The target is ribosomal RNA small subunit methyltransferase A from an Altiarchaeales archaeon.

Target sequence: MQKIKKHHFMIDKGVLEKICRYANLKKSETILEIGAGTGNLTEFLTDRCGFVYAIEKDRNFYNTLKEKFSYLENIEIINADVLRIDLPKFDKVVSNLPYGISRRITERLLRERFQLGILVYQREFAQKLLAKPGTRDYRYISALMQSCADVEILDGIPPEAFDPKPMVFSAIVRVKPRIVAEQHYIDFLHSLFNQRNKKIENLIKLRGELPENLQKRRAFELKPEELREIYSNLYFNLS

Starting minibinder sequence: ETYKEKAENLLNSFKNYMETVDLEDDIDDVIYFIDETKDDFTEVIEEFKKSGSNDKEELEEIRELFEEFLEIAEEYLEKY

The two are predicted to dock like this:
Amino acid sequence: MQKIKKHHFMIDKGVLEKICRYANLKKSETILEIGAGTGNLTEFLTDRCGFVYAIEKDRNFYNTLKEKFSYLENIEIINADVLRIDLPKFDKVVSNLPYGISRRITERLLRERFQLGILVYQREFAQKLLAKPGTRDYRYISALMQSCADVEILDGIPPEAFDPKPMVFSAIVRVKPRIVAEQHYIDFLHSLFNQRNKKIENLIKLRGELPENLQKRRAFELKPEELREIYSNLYFNLS
Amino acid sequence: ETYKEKAENLLNSFKNYMETVDLEDDIDDVIYFIDETKDDFTEVIEEFKKSGSNDKEELEEIRELFEEFLEIAEEYLEKY
């Protein structure tokens, strides 16, 4: 089996334009772009905002970006793994995300304070972000996203908008953070959703009493606000 | 969307994820995604059975998609 990673570059200018329209970019704003690739989205961003931080892990794509945008003063291109650096301050994140890190980059972004995200994901991952409690697709990442942000699928993107074509549809997702995800809350959700079909009363035993209406429910059945309520009770009982 | 279509989408999403991931850097995330996808397939099969369907051909098609997923996952993990 070949060890070549595939990169799916968005080539449809109509879709690139639509992403920027959804972001409602202002000349006063700083934008974070993750996985800038060869700069197809990047050039639309630099025309429409005050400053762009473009992050690209691949050294060859980074060199292409540096050359392509060397004449601009409103962009900084960073050759780094976004998961392993401190992020600069930014107002909005607008990205065609690398699909292989969707869960991890979503967690990473929810730990940051920002105004708005317009993010392209695989459609099935995007559907999990919006999955309703009690349904099959309601997972750890669903609960994390919905307890921290308002999230909406704005549009679909067919494979033909990319080169090479992925095997799946993509989705344009809007994320509006409400609260920064604390690491202890992330850890709490991970522990619950490792056994998401087990009743809460069997998972949480340490100190406080669970609210009676929640004891017989399973993690996948709990609304984001109910998860926050359980977390708050456990946290305050430890103090 | 049929149960077979749900299973097809699961397999295709998995294949696309594996094409774009860096196994050496992200093995813990890969294992997590494989485990999650196993659960997803299992639940599709359970939902199919709970629906009361007697379409044995569709169930066999779903099982074949699940087995293809398992074979691909095994190949990736063996090469790690």

All structures and outcomes here are computed predictions, not measurements, and real binding may differ.

## Design 1: Y17Q/D26L

Binder Tyr17, in helix 1, rests on target Gly100 and hydrogen-bonds through its backbone to target Gln122. Binder Asp26, in helix 2, forms a salt bridge with target Arg104. The mutant is expected to be a weaker binder, so the starting design remains the reference. Gln17 lies against target Gln122 and Leu26 against target Ile101. These contacts may not repay the loss of an aromatic ring and a charge pair, though the mutations cannot be judged separately.

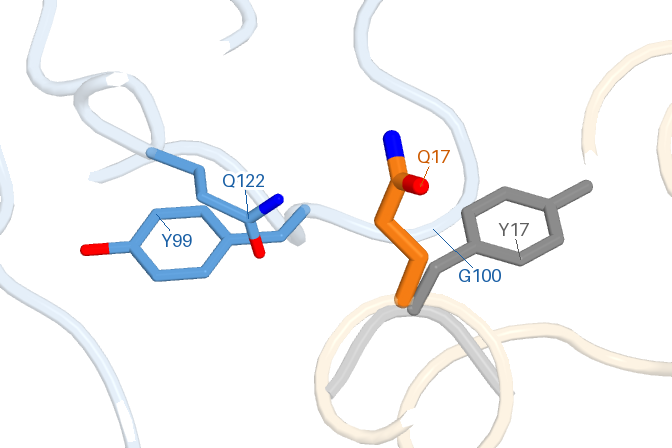
Y17Q with target Tyr99, Gly100 and Gln122, showing the old side chain in gray, the new one in orange and target residues in blue. In every panel, a dashed line is a polar contact in that particular model; the text follows the consensus of the predictions, so the two can differ.

## Design 2: E19V

Glu19, in binder helix 1, holds target Lys6 through packing, a salt bridge and a hydrogen bond between backbones, and also touches target Met167. A weaker binder is expected, and the mutation is dropped. Val19 leans on target Lys5 and Lys6 without the polar bonds, which suggests that packing alone is a poor substitute on this basic loop.

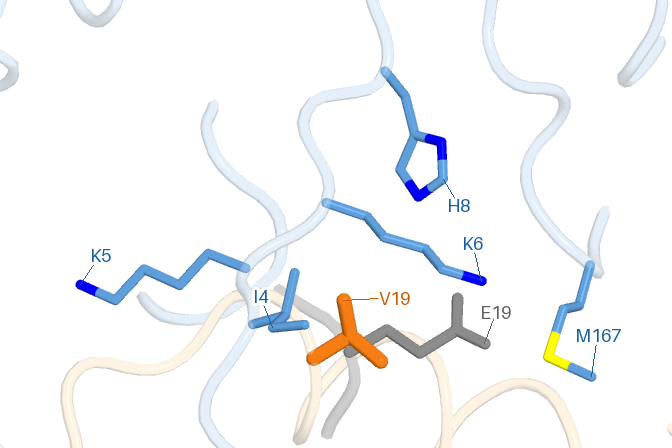
E19V with target Ile4, Lys5, Lys6, His8 and Met167.

## Design 3: V21D

Val21, in the loop after binder helix 1, only grazes target Lys5 and Gly100. This design is expected to be a much weaker binder and is discarded. It cannot be placed reliably on the target, so contacts offer no explanation. A charge here may be costly to shield from water, or may reshape the loop.

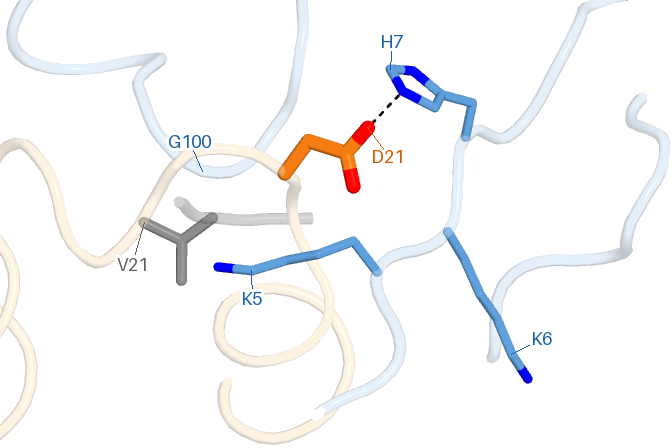
V21D with target Lys5, Lys6, His7 and Gly100.

## Design 4: N16T

Asn16, in binder helix 1, hydrogen-bonds to the target's Gln122 and Met167 backbone and touches its Val168. With threonine, the design is expected to be a stronger binder and becomes the reference. Thr16 loses those hydrogen bonds but nestles against target Tyr99, Gln122 and Val168. Its methyl group probably suits this partly nonpolar patch better than an amide does. Nearby, binder Asn12 gains contact with target Met167, while binder Glu19 leaves that methionine and hydrogen-bonds to target His8.

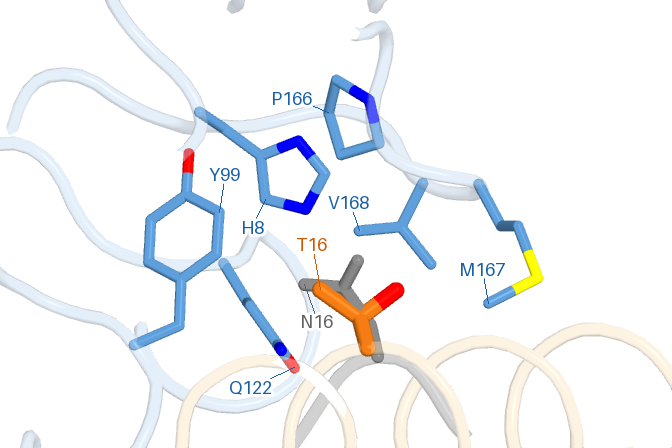
N16T with target His8, Tyr99, Gln122, Pro166, Met167 and Val168.

## Design 5: M18V/E19I/E47W

In binder helix 1, Met18 has no consistent target contact and Glu19 bonds to target Lys6 and His8. Binder Glu47, in helix 2, brushes target Arg136. The combination is expected to be a much weaker binder and is not kept. Val18 and Trp47 add no contacts, Ile19 only skims the target, and binder Thr16 loses target Val168. The missing Glu19 bonds probably contribute, as in design 2, but the other mutations may add to the cost.

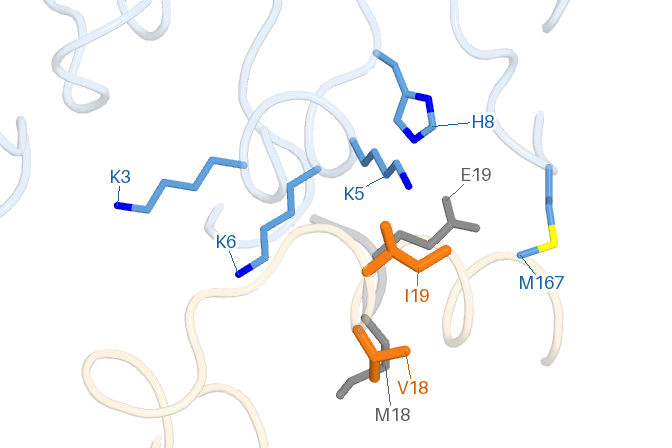
E19I and M18V with target Lys3, Lys5, Lys6, His8 and Met167.

## Design 6: K6I/L10H

Neither Lys6 nor Leu10 of binder helix 1 keeps a lasting contact with the target in the reference. The new design is expected to be a stronger binder, and both mutations carry forward. Ile6 also stays clear of the target, His10 just reaches target Glu124, and binder Asp39 loses its salt bridge to target Arg139. These contacts do not explain the gain, although removing a positive charge near a largely basic surface might help.

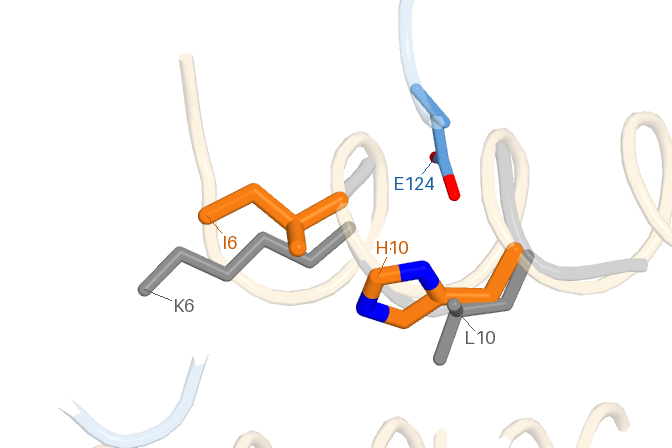
L10H and K6I with target Glu124.

## Design 7: N9W

Binder Asn9, in helix 1, lightly touches target Arg123 and Glu124. The tryptophan version is expected to be a much weaker binder, so the reference stands. Trp9 presses more fully against the same residues, but binder Asp and Glu side chains gain nothing, and the salt bridge from binder Glu43 to target Arg196 disappears. The bulky ring may shift how the whole binder sits.

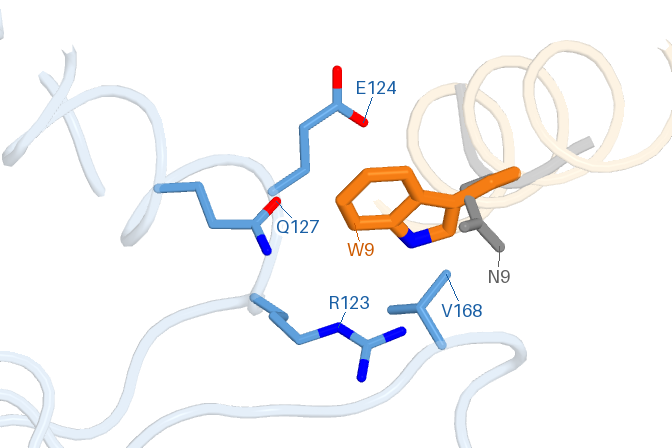
N9W with target Arg123, Glu124, Gln127 and Val168.

## Design 8: K15I

Lys15, in binder helix 1, lies against target Met167. Predicted binding is about the same, and the mutation is not adopted. Ile15 keeps that contact, while binder Glu19 loses its hydrogen bond to target His8. The methionine seems to need only a hydrocarbon surface, which either side chain supplies.

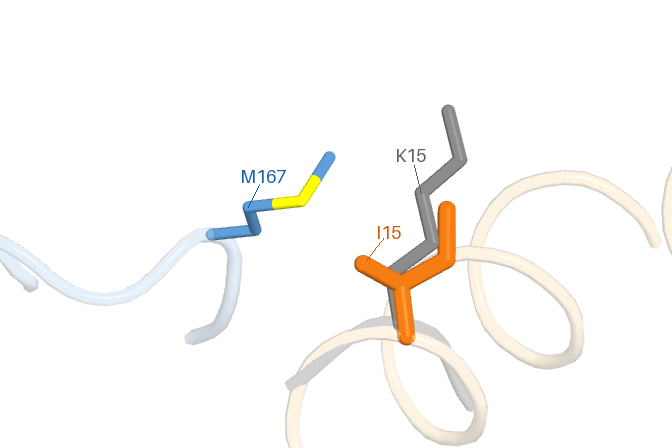
K15I with target Met167.

## Design 9: S13R/Y17I/E43W

In binder helix 1, Ser13 hydrogen-bonds to target Gln122 and touches target Glu124, while Tyr17 covers target Gly100. Binder Glu43, in helix 2, rests on the target's Arg136 and pairs with its Arg139 and Arg196. A much weaker binder is expected, and none of the mutations is kept. Arg13 still meets target Glu124 but brings its positive charge near target Lys128. Ile17 hardly reaches the target, and Trp43 retains the packing without the salt bridges. Repulsion, looser fit and lost charge pairs could each contribute.

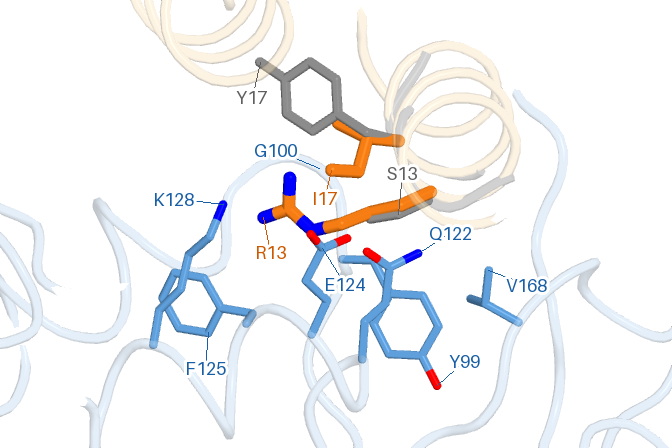
S13R and Y17I with target Tyr99, Gly100, Gln122, Glu124, Phe125, Lys128 and Val168.

## Design 10: H10R/S13A/E43G

Binder His10 grazes target Glu124, binder Ser13 meets target Gln122 and Glu124, and binder Glu43 engages target Arg136, Arg139 and Arg196. This design is expected to bind about as well as the reference, which stays in place. Arg10 forms salt bridges with target Glu124 and Asp137, though it also approaches target Arg136. Ala13 bonds to target Gln122 through its backbone. Gly43 gives up the glutamate's salt bridges, while binder Asp39 regains target Arg139. Gains and losses plausibly cancel.

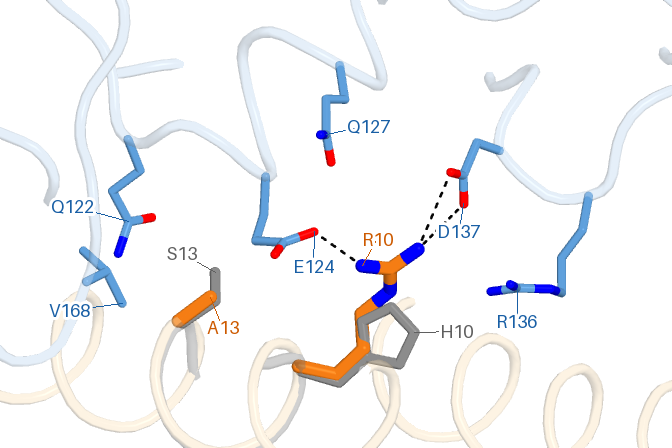
S13A and H10R with target Gln122, Glu124, Gln127, Arg136, Asp137 and Val168.

## Design 11: H10P/Y17F/E46S

Binder His10 is at the edge of target Glu124, binder Tyr17 sits on target Gly100, and binder Glu46, in helix 2, has no regular target partner. The result is expected to be a much weaker binder and is set aside. Phe17 preserves the glycine contact, and neither Pro10 nor Ser46 engages the target. Other contacts rearrange, with binder Asn12 losing target Met167 and binder Glu43 losing target Arg139. Proline lacks the backbone NH that a helix relies on and may distort helix 1, but its effect is not isolated.

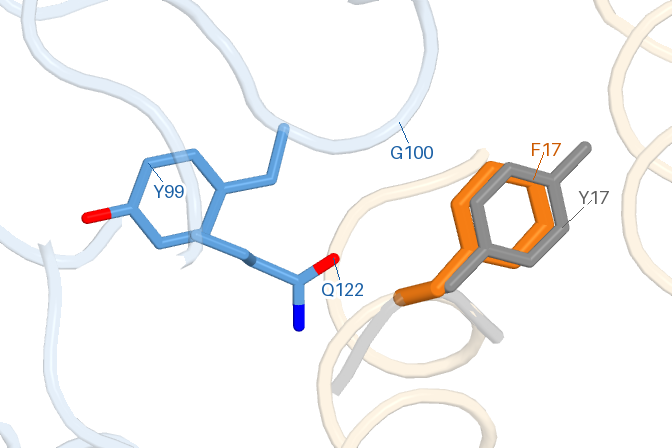
Y17F with target Tyr99, Gly100 and Gln122.

## Design 12: V44I

Val44, in binder helix 2, makes no persistent contact with the target. The isoleucine design is expected to be a stronger binder and takes over as the reference. Ile44 just reaches target Arg136, and binder Asp29 gains a salt bridge to target Arg104. The extra carbon may fill space at the edge of the interface or adjust the seating of helix 2.

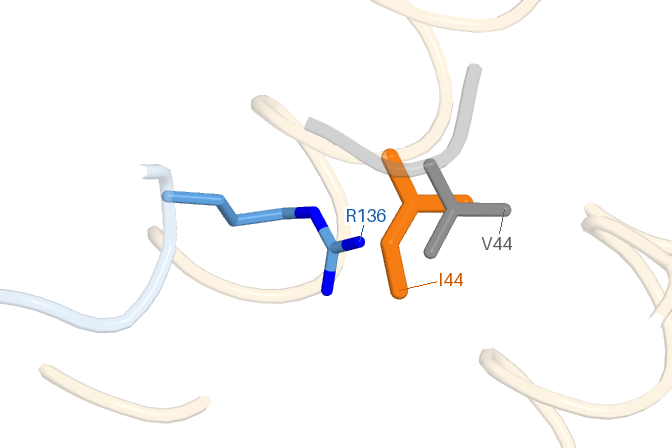
V44I with target Arg136.

## Design 13: D25E/D26Q/E43D

Binder Asp25, in the loop, pairs with target Lys57. In binder helix 2, Asp26 pairs with target Arg104, and Glu43 contacts target Arg136, Arg139 and Arg196. Together the mutations are expected to give a stronger binder, and all enter the reference. Glu25 and Asp43 keep their predecessors' partners, while Gln26 trades the salt bridge for a hydrogen bond to the backbone of target Gly100. Binder Thr16 now bonds to the target's Met167 backbone, and binder Ile6 and Asp39 settle against target Arg136 and Arg196, respectively. A closer overall fit is plausible, with no single mutation clearly responsible.

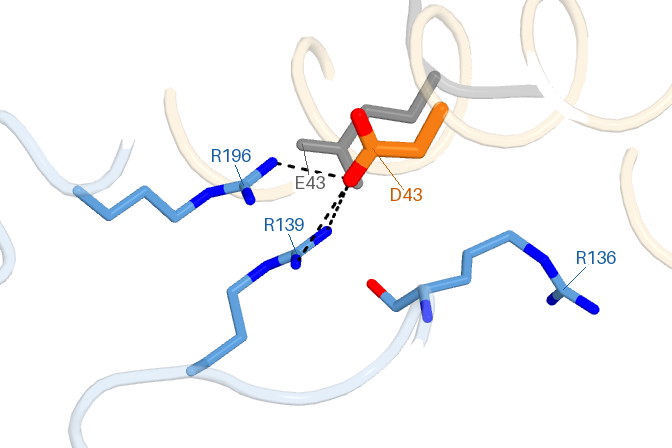
E43D with target Arg136, Arg139 and Arg196.

## Design 14: Q26M

Gln26, early in binder helix 2, hydrogen-bonds to the backbone of target Gly100. Expected binding is essentially unchanged, so glutamine stays. Met26 fits against target Leu83, Ile101 and Arg104. That packing may offset the lost hydrogen bond and losses elsewhere, including the salt bridge from binder Asp29 to target Arg104.

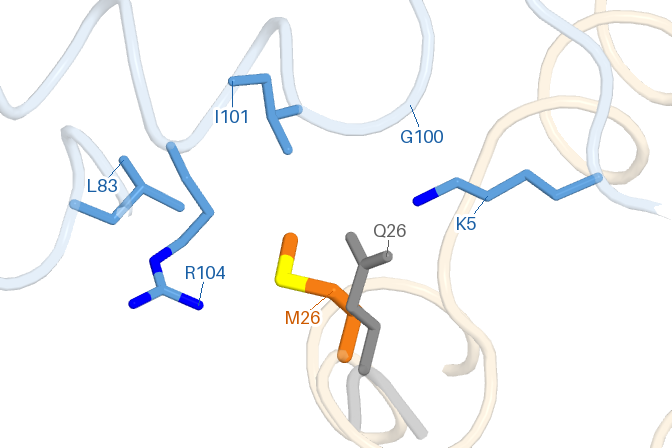
Q26M with target Lys5, Leu83, Gly100, Ile101 and Arg104.

## Design 15: I6V

Binder Ile6, in helix 1, now leans on target Arg136. The mutant is expected to be neither a stronger nor a weaker binder, and the reference is retained. The shorter Val6 makes only glancing contact with the arginine, suggesting that this packing contributes little.

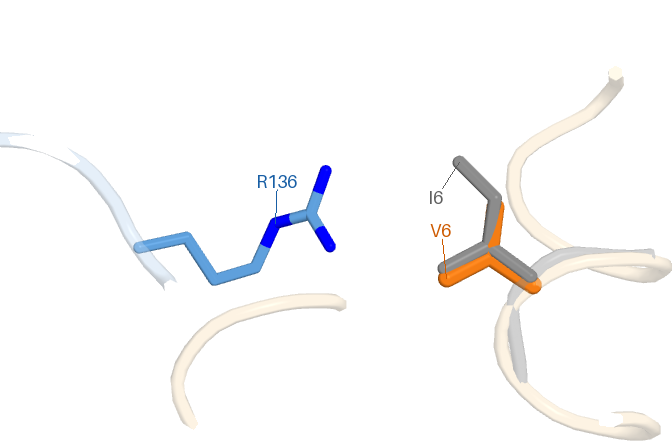
I6V with target Arg136.

## Design 16: E19L/D22N/E36K

Binder Glu19 bonds to target Lys6, and binder Asp22, in the loop, brushes target Lys5. Binder Glu36, in helix 2, pairs with target Lys128 and touches target Arg139. This design is expected to be a much weaker binder and is dropped. No dependable bound arrangement emerges, so the new contacts are unknown. Leu19 cannot form a salt bridge and Lys36 would face positive charges, either of which could disrupt docking.

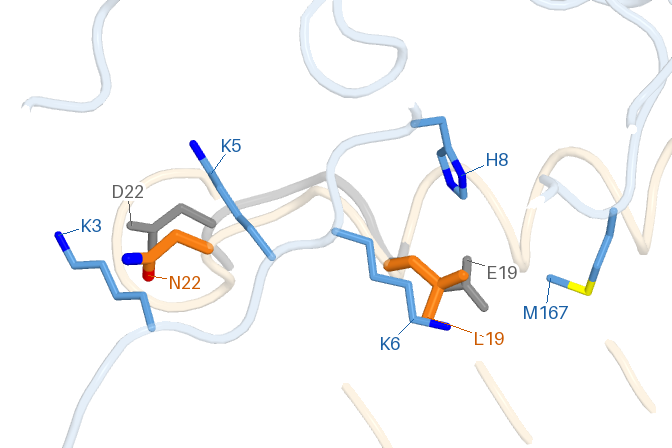
E19L and D22N, laid onto the reference's pose, with target Lys3, Lys5, Lys6, His8 and Met167.

## Design 17: S13A

Ser13, in binder helix 1, hydrogen-bonds to target Gln122 and rests against target Glu124. A comparable binder is expected, and serine is kept. Ala13 holds on to the same partners, reaching the glutamine through its backbone as in design 10. The hydroxyl appears dispensable, and small size may matter more.

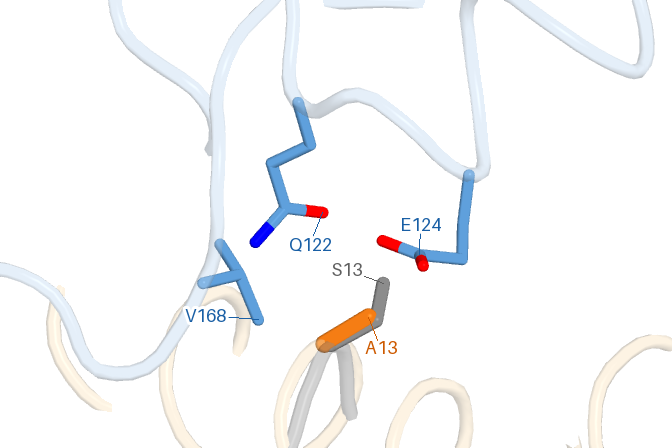
S13A with target Gln122, Glu124 and Val168.

## Final design

The best overall is design 13, which carries K6I/L10H/N16T/D25E/D26Q/E43D/V44I. It is expected to be a much stronger binder than the starting design, and its interface is predicted with confidence.

Final sequence: ETYKEIAENHLNSFKTYMETVDLEEQIDDVIYFIDETKDDFTDIIEEFKKSGSNDKEELEEIRELFEEFLEIAEEYLEKY

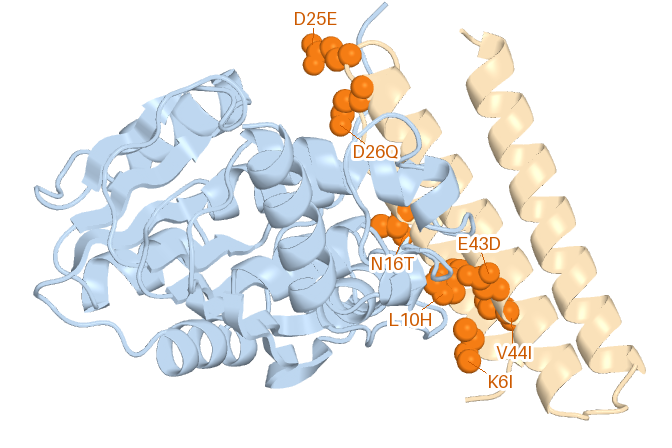
The final complex, with the target in pale blue, the binder in pale orange and side chains that differ from the start as orange spheres.

## What the predictions favor

The predictions favor an acidic face on binder helix 2 and the loop before it, matching the target's lysines and arginines. From binder to target, Glu25 pairs with Lys57, Asp29 with Arg103 and Arg104, Glu36 and Asp40 with Lys128, Asp43 with Arg139 and Arg196, and Glu47 with Arg136. None of these acids is mutated alone, so their individual worth is uncertain. Not every salt bridge is needed: binder position 26 does about equally well with glutamine or methionine, and glycine at 43 is tolerated alongside H10R/S13A.

Among single mutations, the predicted gains come from modest side chains: threonine at binder position 16, against target Tyr99, Gln122 and Val168, and isoleucine at 44, beside target Arg136. Glutamate is favored at binder position 19, where it holds target Lys6. Binder position 13 accepts serine or alanine, 15 lysine or isoleucine, and 6 isoleucine or valine. Tyrosine is the cautious choice at 17, since every design replacing it fares worse, though always with other mutations present.

The predictions disfavor, on the binder, a hydrophobic replacement for Glu19, aspartate in place of Val21 and tryptophan at position 9. On the less direct evidence of combined mutations, they also argue against proline within helix 1 and positive charges at positions 13 or 36, near target Lys128.